A binder for this site on the bacterial toxin HipA faced a mixed surface: helices on which charged and hydrophobic side chains sit together, next to a loop rich in small residues. Covering such a surface displaces water, which helps where the atoms are nonpolar and costs energy wherever a polar group is left without a partner. Here, variants of a nanobody were each compared with the best design so far, the parent sequence. Every structure and binding outcome was computed, and none was measured.

The target sequence: MVVNALAVGCGLNVAATQARKFASDHHCFMVRRFDRTDAGQRLHFASAMTLTRHQDGDDYSTGVSYLELAEVLIRNGAQTKADLQELWSRIVFNILVFNSDDHLRNHGFILVPGKGWRLSEAYDINPVPRADGLKLNITEADNALDMELAREVAEYFRLKLTDADEIIASFRGIVSQWRTIADSLTLPYREQEQMAEAFRCAM

The starting nanobody: QLQLVESGGGLVQAGGSMRLSCAASGSIIGYKMGWHRQAPGKQRELVAAIWLDNTIYDDSVKGRFTISRDNTKNTVYLQMNSLKVEDTAVYYCARLRSWYSGVADYWGQGTQVTVSS

The two are predicted to dock like this:
């Protein structure tokens, strides 16, 4: 709840809260009123596991990285530059809130007929305050919860370093106000103290 | 508590030009910003959006409308050229939640644009 509000406050494309996640890392169709264009064309969801040809459980230890998600968008993206920049922004957010349990199954793509794949809205954002690293590598081989790694790959995601630093500063400023968000959501102080460690990188 | 205030609307003859402005009460750097319009009896629709160096336009306005921004003034602009009667609508500035759907978290009050033949 707090982390989802922070992600919205950061301007990330976040899935609506009414969409429950039940094994949503599979290529299940969330048949909704928005699964068609005005011309009646069906929009199809595919998980990142499907499009990268990985299995559930493949992670940093077998060499899986956010760069592979970027390659889907580079090769077949409907809005490649914007989606690369969005994906990179998600890496920054994940570092700041310790969403370290971000597996391939938490990523998906929507087919836009005649144009290619676009990055789906973000879903399943859950902090793991004491994790040692991300489940996916940021570079080819490094999964550290380290903002400098995100900066290192920013140009690969088609971000100028000046824009990347502005995004980092903006997100850090927003995440640092997490207690204000938690108070507005009426989260008890005791529960806030349990989650405080997840936000230490923004403090 | 972002507040968005539109200005620049009014009456214009077909073929004319107009520039809308949207002043934000806070920083817009890094946020997805857009313009929507709602013609009488129609649904509100995304017209243009800007995020970083990315822009998108509805097909009906491509080549005629240009979205831009001035980060030092926290202001978003919509330059509208070669205006047509069907461009008549209330135009709303918005901060978008979603780049593609045009779903917005914050809206301005709107400014009327009327294009006469």
């Amino acid at each position: 709840m707090v982390v989802n509000a922070l992600a919205v406050g950061c301007g990330l494309n976040v899935a609506a809260t009414q969409a429950r996640k039940f094994a949503s890392d599979h290529h299940c169709f969330m048949v909704r009123r928005f699964d068609r264009t005005d011309a009646g064309q069906r929009l199809h969801f595919a998980s990142a596991m499907t499009l990268t040809r990985h299995q559930d459980g493949d992670d940093y230890s077998t060499g899986v990285s956010y760069l592979e998600l970027a390659e889907v968008l580079i090769r077949n993206g409907a809005q490649t530059k914007a989606d690369l920049q969005e994906l990179w922004s998600r890496i920054v957010f994940n570092i700041l809130v310790f969403n370290s349990d971000d597996h391939l199954r938490n990523h998906g793509f929507i087919l836009v007929p005649g144009k290619g794949w676009r990055l789906s809205e973000a879903y399943d954002i859950n902090p793991v305050p004491r994790a040692d690293g991300l489940k996916l590598n940021i570079t080819e081989a490094d999964n550290a919860l380290d903002m400098e790694l995100a900066r290192e790959v920013a140009e690969y995601f088609r971000l100028k370093l000046t824009d990347a630093d502005e995004i980092i500063a903006s997100f850090r400023g927003i995440v640092s106000q997490w207690r204000t968000i938690a108070d507005s959501l009426t989260l008890p102080y005791r529960e806030q103290e349990q989650m405080a460690e997840a936000f230490r990188c923004a403090m | 508590q972002l507040q968005l205030v539109e200005s620049g609307g009014g009456l214009v003859q077909a073929g004319g030009s107009m520039r809308l402005s949207c002043a934000a009460s806070g920083s817009i750097i890094g946020y997805k910003m857009g313009w929507h319009r709602q013609a009488p009896g129609k649904q509100r629709e995304l017209v243009a959006a800007i995020w970083l160096d990315n822009t998108i336009y509805d097909d009906s306005v491509k080549g005629r409308f240009t979205i831009s921004r001035d980060n030092t003034k926290n202001t978003v602009y919509l330059q509208m050229n070669s205006l047509k009667v069907e461009d008549t609508a209330v135009y709303y500035c918005a901060r978008l939640r979603s780049w593609y759907s045009g779903v917005a978290d914050y809206w301005g009050q709107g400014t009327q644009v009327t294009v006469s033949s």

Residues are numbered sequentially along each chain, not by an antibody scheme.

Trial 1 made the change I29R in the binder's CDR1, where the isoleucine had rested against the target's E166. The change was predicted to stabilize the complex. R29 formed a salt bridge with E166, which probably outweighed a new close approach between the binder's K62 and the target's like-charged K115. I29R was carried forward.

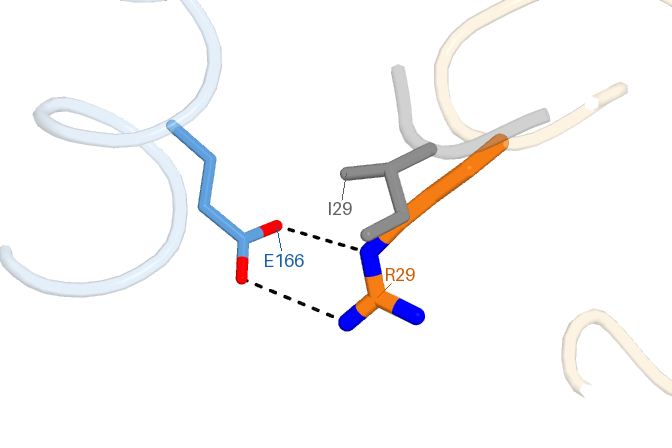
I29R beside the target's E166, with the old side chain in gray, the new one in orange and the target in blue. Dashes in these pictures mark polar contacts in a single prediction; only those that persist from model to model count as bonds in the text.

Trial 2 combined Y31F+W99L. In CDR1, Y31 had touched the target's G11 and hydrogen-bonded to the backbone of G9, while W99 in CDR3 had lain against the target's A82. The predicted effect on binding was positive. F31 packed against the target's C10 and G11, L99 only grazed A82, and the binder's R29, L52 and D53 gained packing. A purely nonpolar ring may suit this loop, though neither change was tested alone. Both entered the parent sequence.

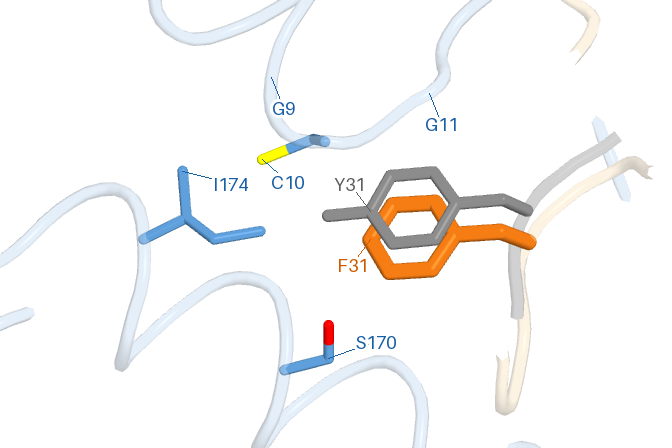
Y31F with the target's G9, C10, G11, S170 and I174.

Trial 3 tested R29H+N54V. R29 had packed and paired its charge with the target's E166, and N54 in CDR2 had touched the target's A82 and hydrogen-bonded to Q85. With these changes, the modelled complex weakened greatly. The binder could not be placed reliably, leaving no new contacts to interpret. Histidine is mostly uncharged and valine's side chain cannot hydrogen-bond, so either could have been responsible.

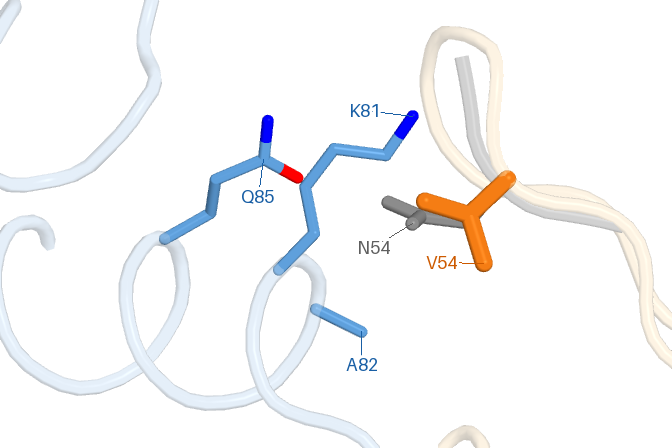
N54V laid onto the parent's pose, near the target's K81, A82 and Q85.

Trial 4 made D105I in CDR3, where the aspartate had only brushed the target's V8. This was predicted to destabilize the complex severely. I105 packed against V8, but the binder's F31 lost the target's C10, and its D53 lost a hydrogen bond to the target's Q85. The aspartate may have mattered more for the binder's own shape than for direct contact.

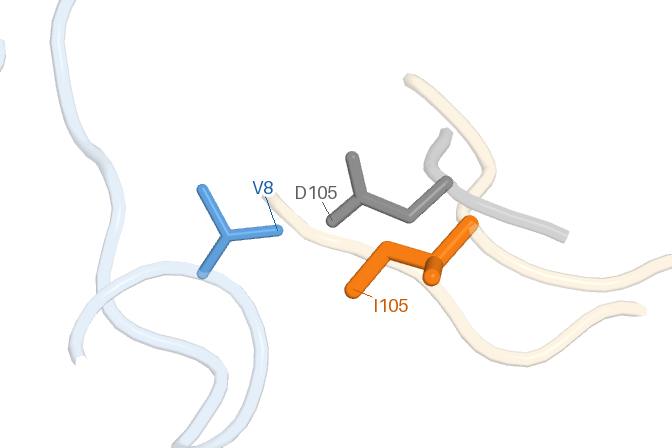
D105I beside the target's V8.

Trial 5 introduced N54Y, replacing the asparagine that met the target's A82 and Q85. The computed effect on binding was strongly negative, and no dependable binding pose emerged. A bulky ring probably could not fit where the small amide had bonded to the helix.

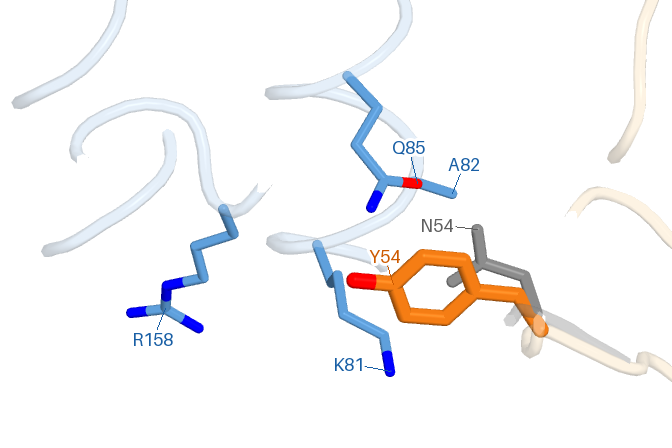
N54Y laid onto the parent's pose, with the target's K81, A82, Q85 and R158.

Trial 6 made S98Y in CDR3, where the serine had been in light contact with the target's N13. Owing to this change, the predicted complex became much weaker. Its arrangement was uncertain, so contacts could not explain the result, although there may simply have been too little room for tyrosine.

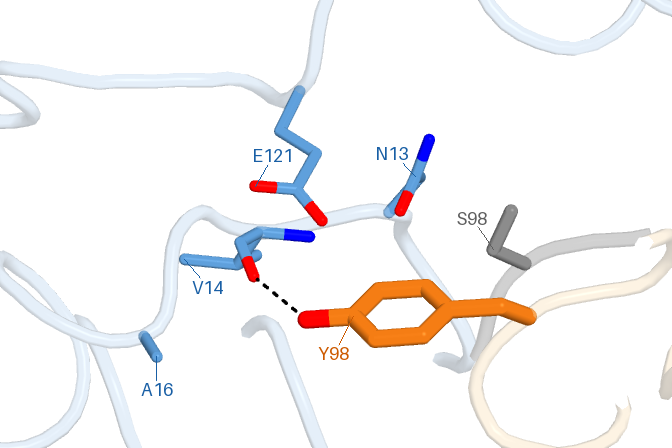
S98Y with the target's N13, V14, A16 and E121.

Trial 7 tested L52H in CDR2, where the leucine had nestled against the target's Q85 and D163. The model had this change sharply destabilizing the complex, with no trustworthy placement of the binder. A flat, polar ring was plausibly a poor substitute for a branched hydrocarbon between these helices.

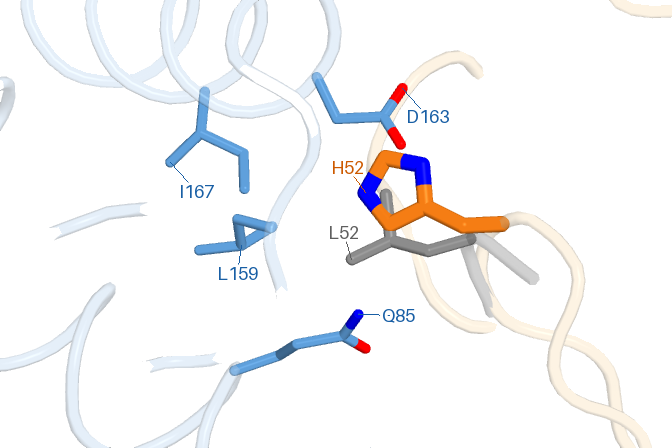
L52H laid onto the parent's pose, among the target's Q85, L159, D163 and I167.

Trial 8 made F31T, exchanging the CDR1 ring that covered the target's C10 and G11. The expected effect on binding was negative. T31 kept no consistent contact with the target, and the binder's D53 lost its hydrogen bond to the target's Q85. Threonine was probably too short to reach the loop that both tyrosine and phenylalanine had touched.

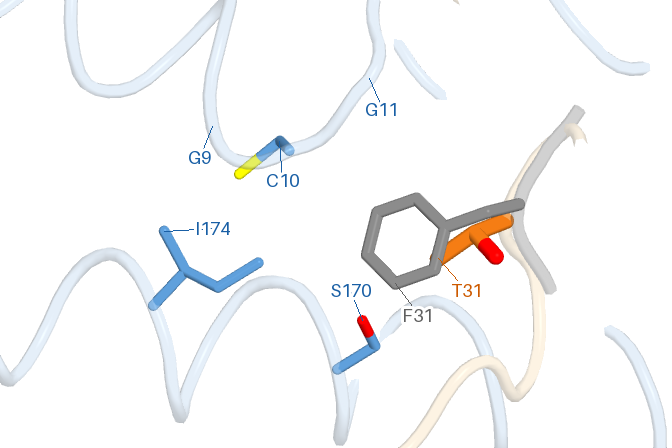
F31T with the target's G9, C10, G11, S170 and I174.

Trial 9 paired W51R+Y100T. W51 in CDR2 had spread across the target's A82, Q85 and E86, and Y100 in CDR3 had leaned on its Q79 and R118. With this pair, the modelled complex weakened. R51 hydrogen-bonded to the target's S89, and T100 touched and hydrogen-bonded to R118. Meanwhile, the binder's R29 lost its salt bridge and its D53 stopped packing against the target's K81. The new polar bonds apparently did not repay the lost aromatic surface, though each change's share was unknown.

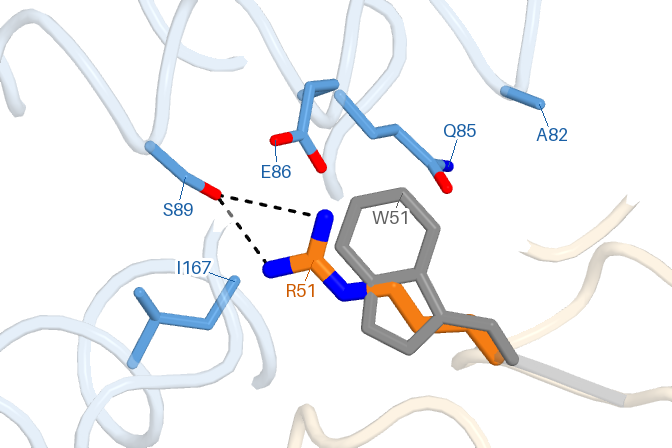
W51R with the target's A82, Q85, E86, S89 and I167.

Trial 10 made L52F at the leucine between the target's Q85 and D163. This was predicted to destabilize the complex. F52 kept D163 and reached the target's I167 but left Q85, while the binder's neighbouring D53 lost its packing with K81 and its hydrogen bond to Q85. The larger ring may have nudged CDR2 away from that helix.

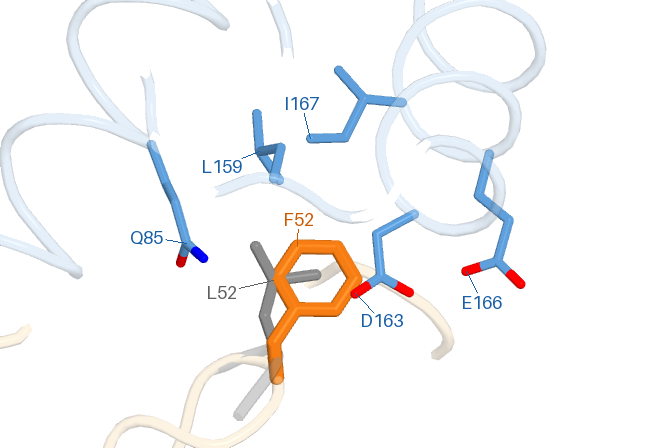
L52F among the target's Q85, L159, D163, E166 and I167.

Trial 11 reversed a charge with D105R, at the CDR3 aspartate that skimmed the target's V8. The predicted effect on binding was strongly negative. R105 lay against V8, but the binder's R95 lost its hydrogen bond to the V8 backbone, and D53 lost its bond to the target's Q85. As with isoleucine, removing the carboxylate may have unsettled CDR3, here perhaps with added repulsion from the loop's arginines.

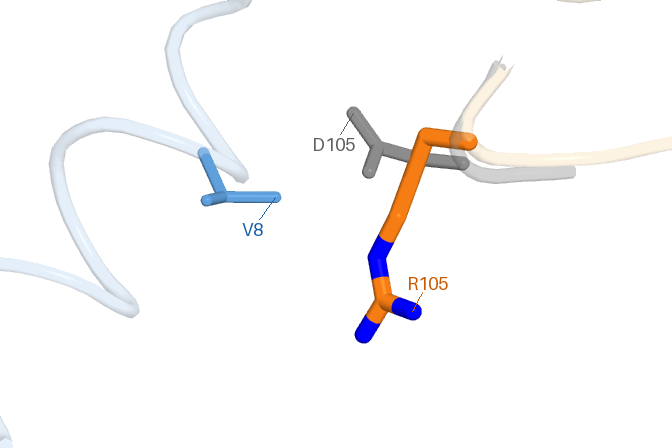
D105R beside the target's V8.

Trial 12 made G30I in CDR1, where the glycine had no lasting contact with the target. Owing to this change, the computed complex strengthened greatly. I30 packed against the target's E166, I167, S170 and F171. A branched hydrophobic side chain likely filled vacant space along this helix and buried its nonpolar surface. G30I joined the parent sequence.

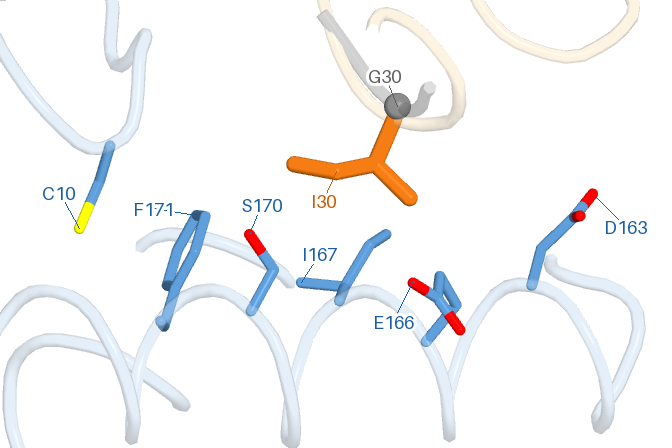
G30I with the target's C10, D163, E166, I167, S170 and F171.

Trial 13 tested N54D, at the asparagine that touched the target's A82 and hydrogen-bonded to Q85. The prediction was a less stable complex. D54 lost that bond and scarcely reached A82. The binder's D53 gave up packing and hydrogen bonds around the target's K81 and Q85, forming a salt bridge with its K160 but approaching the like-charged D163. Since aspartate matches asparagine in size, the amide itself probably mattered.

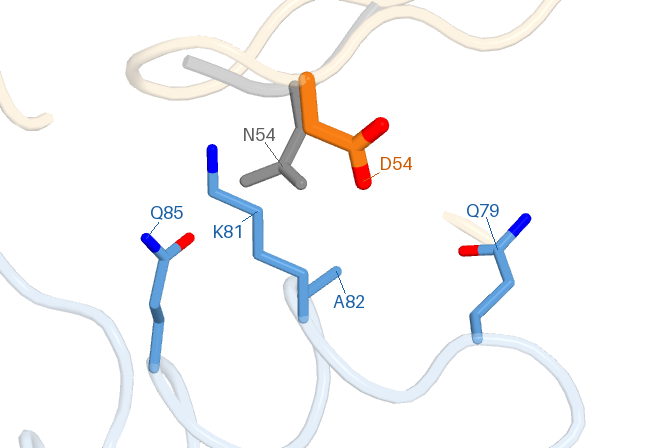
N54D with the target's Q79, K81, A82 and Q85.

Trial 14 made D105L, at an aspartate that in this parent sequence sat against the target's V8. The modelled effect on binding was heavily negative. L105 hardly met V8, the binder's F31 lost the target's C10, and its R97 lost both packing and a backbone hydrogen bond with the target's V14. This again suggested that the aspartate helped position CDR3.

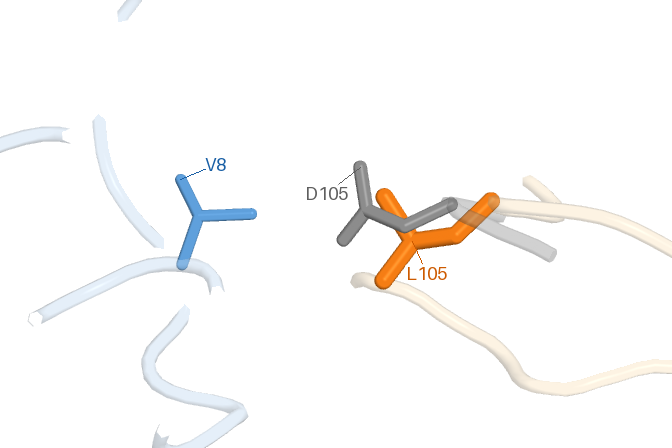
D105L beside the target's V8.

Trial 15 made K32A in CDR1, where the lysine had formed a salt bridge with the target's E86 and a hydrogen bond to the backbone of G11. With this change, the predicted complex weakened drastically. A32 found no steady partner, the binder's R95 lost its bonds to the target's V8 and G9 backbone, and L52 left the target's D163. New contacts from the binder's R97 and Y100 did not compensate. The lysine had probably anchored the binder to helix and loop at once.

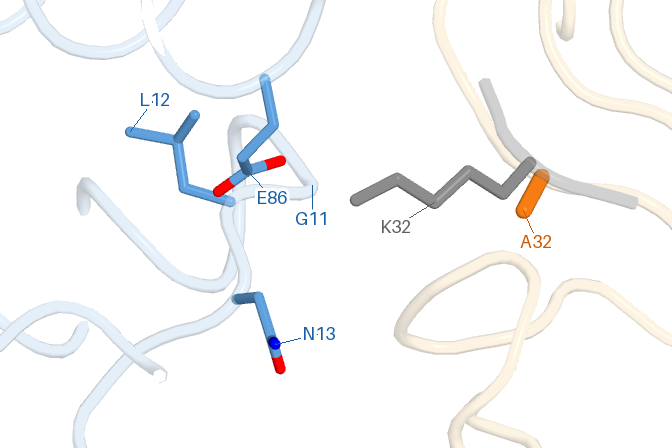
K32A with the target's G11, L12, N13 and E86.

The best design overall came from trial 12 and carried I29R+G30I+Y31F+W99L. It ranked far above the start in predicted binding, with a confidently modelled interface.

Its sequence: QLQLVESGGGLVQAGGSMRLSCAASGSIRIFKMGWHRQAPGKQRELVAAIWLDNTIYDDSVKGRFTISRDNTKNTVYLQMNSLKVEDTAVYYCARLRSLYSGVADYWGQGTQVTVSS

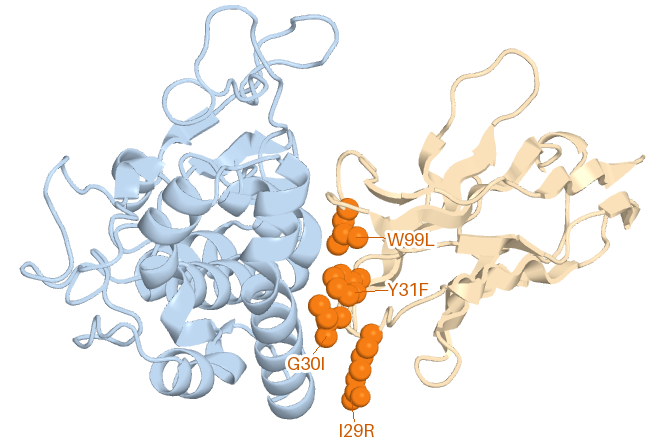
The whole final complex, with the target in pale blue, the binder in pale orange and the side chains that differ from the start as orange spheres.

For this target, the predictions favored a CDR1 that supplied both packing and positive charge. That meant arginine at 29 beside the target's E166, a branched hydrophobe at 30 against its I167 and F171, an aromatic ring at 31 over its C10 and G11, and lysine at 32 linking its E86 and G11. In CDR2, they favored leucine at 52 and asparagine's small amide at 54, with W51 and D53 also lying along the target's K81 to E86 stretch. In CDR3, the best model used R95 and R97 to hydrogen-bond to the target's backbone and Y100 to cover its Q79 and R118, and it kept aspartate at 105 despite that residue's modest contact.

The predictions argued against shortening binder positions 31 or 32, placing rings at 52, 54 or 98, adding a negative charge at 54, exchanging W51 and Y100 together for polar residues, or making 105 hydrophobic or positive. A new contact tended to be favored when it left the binder's surrounding hydrogen bonds and packing in place.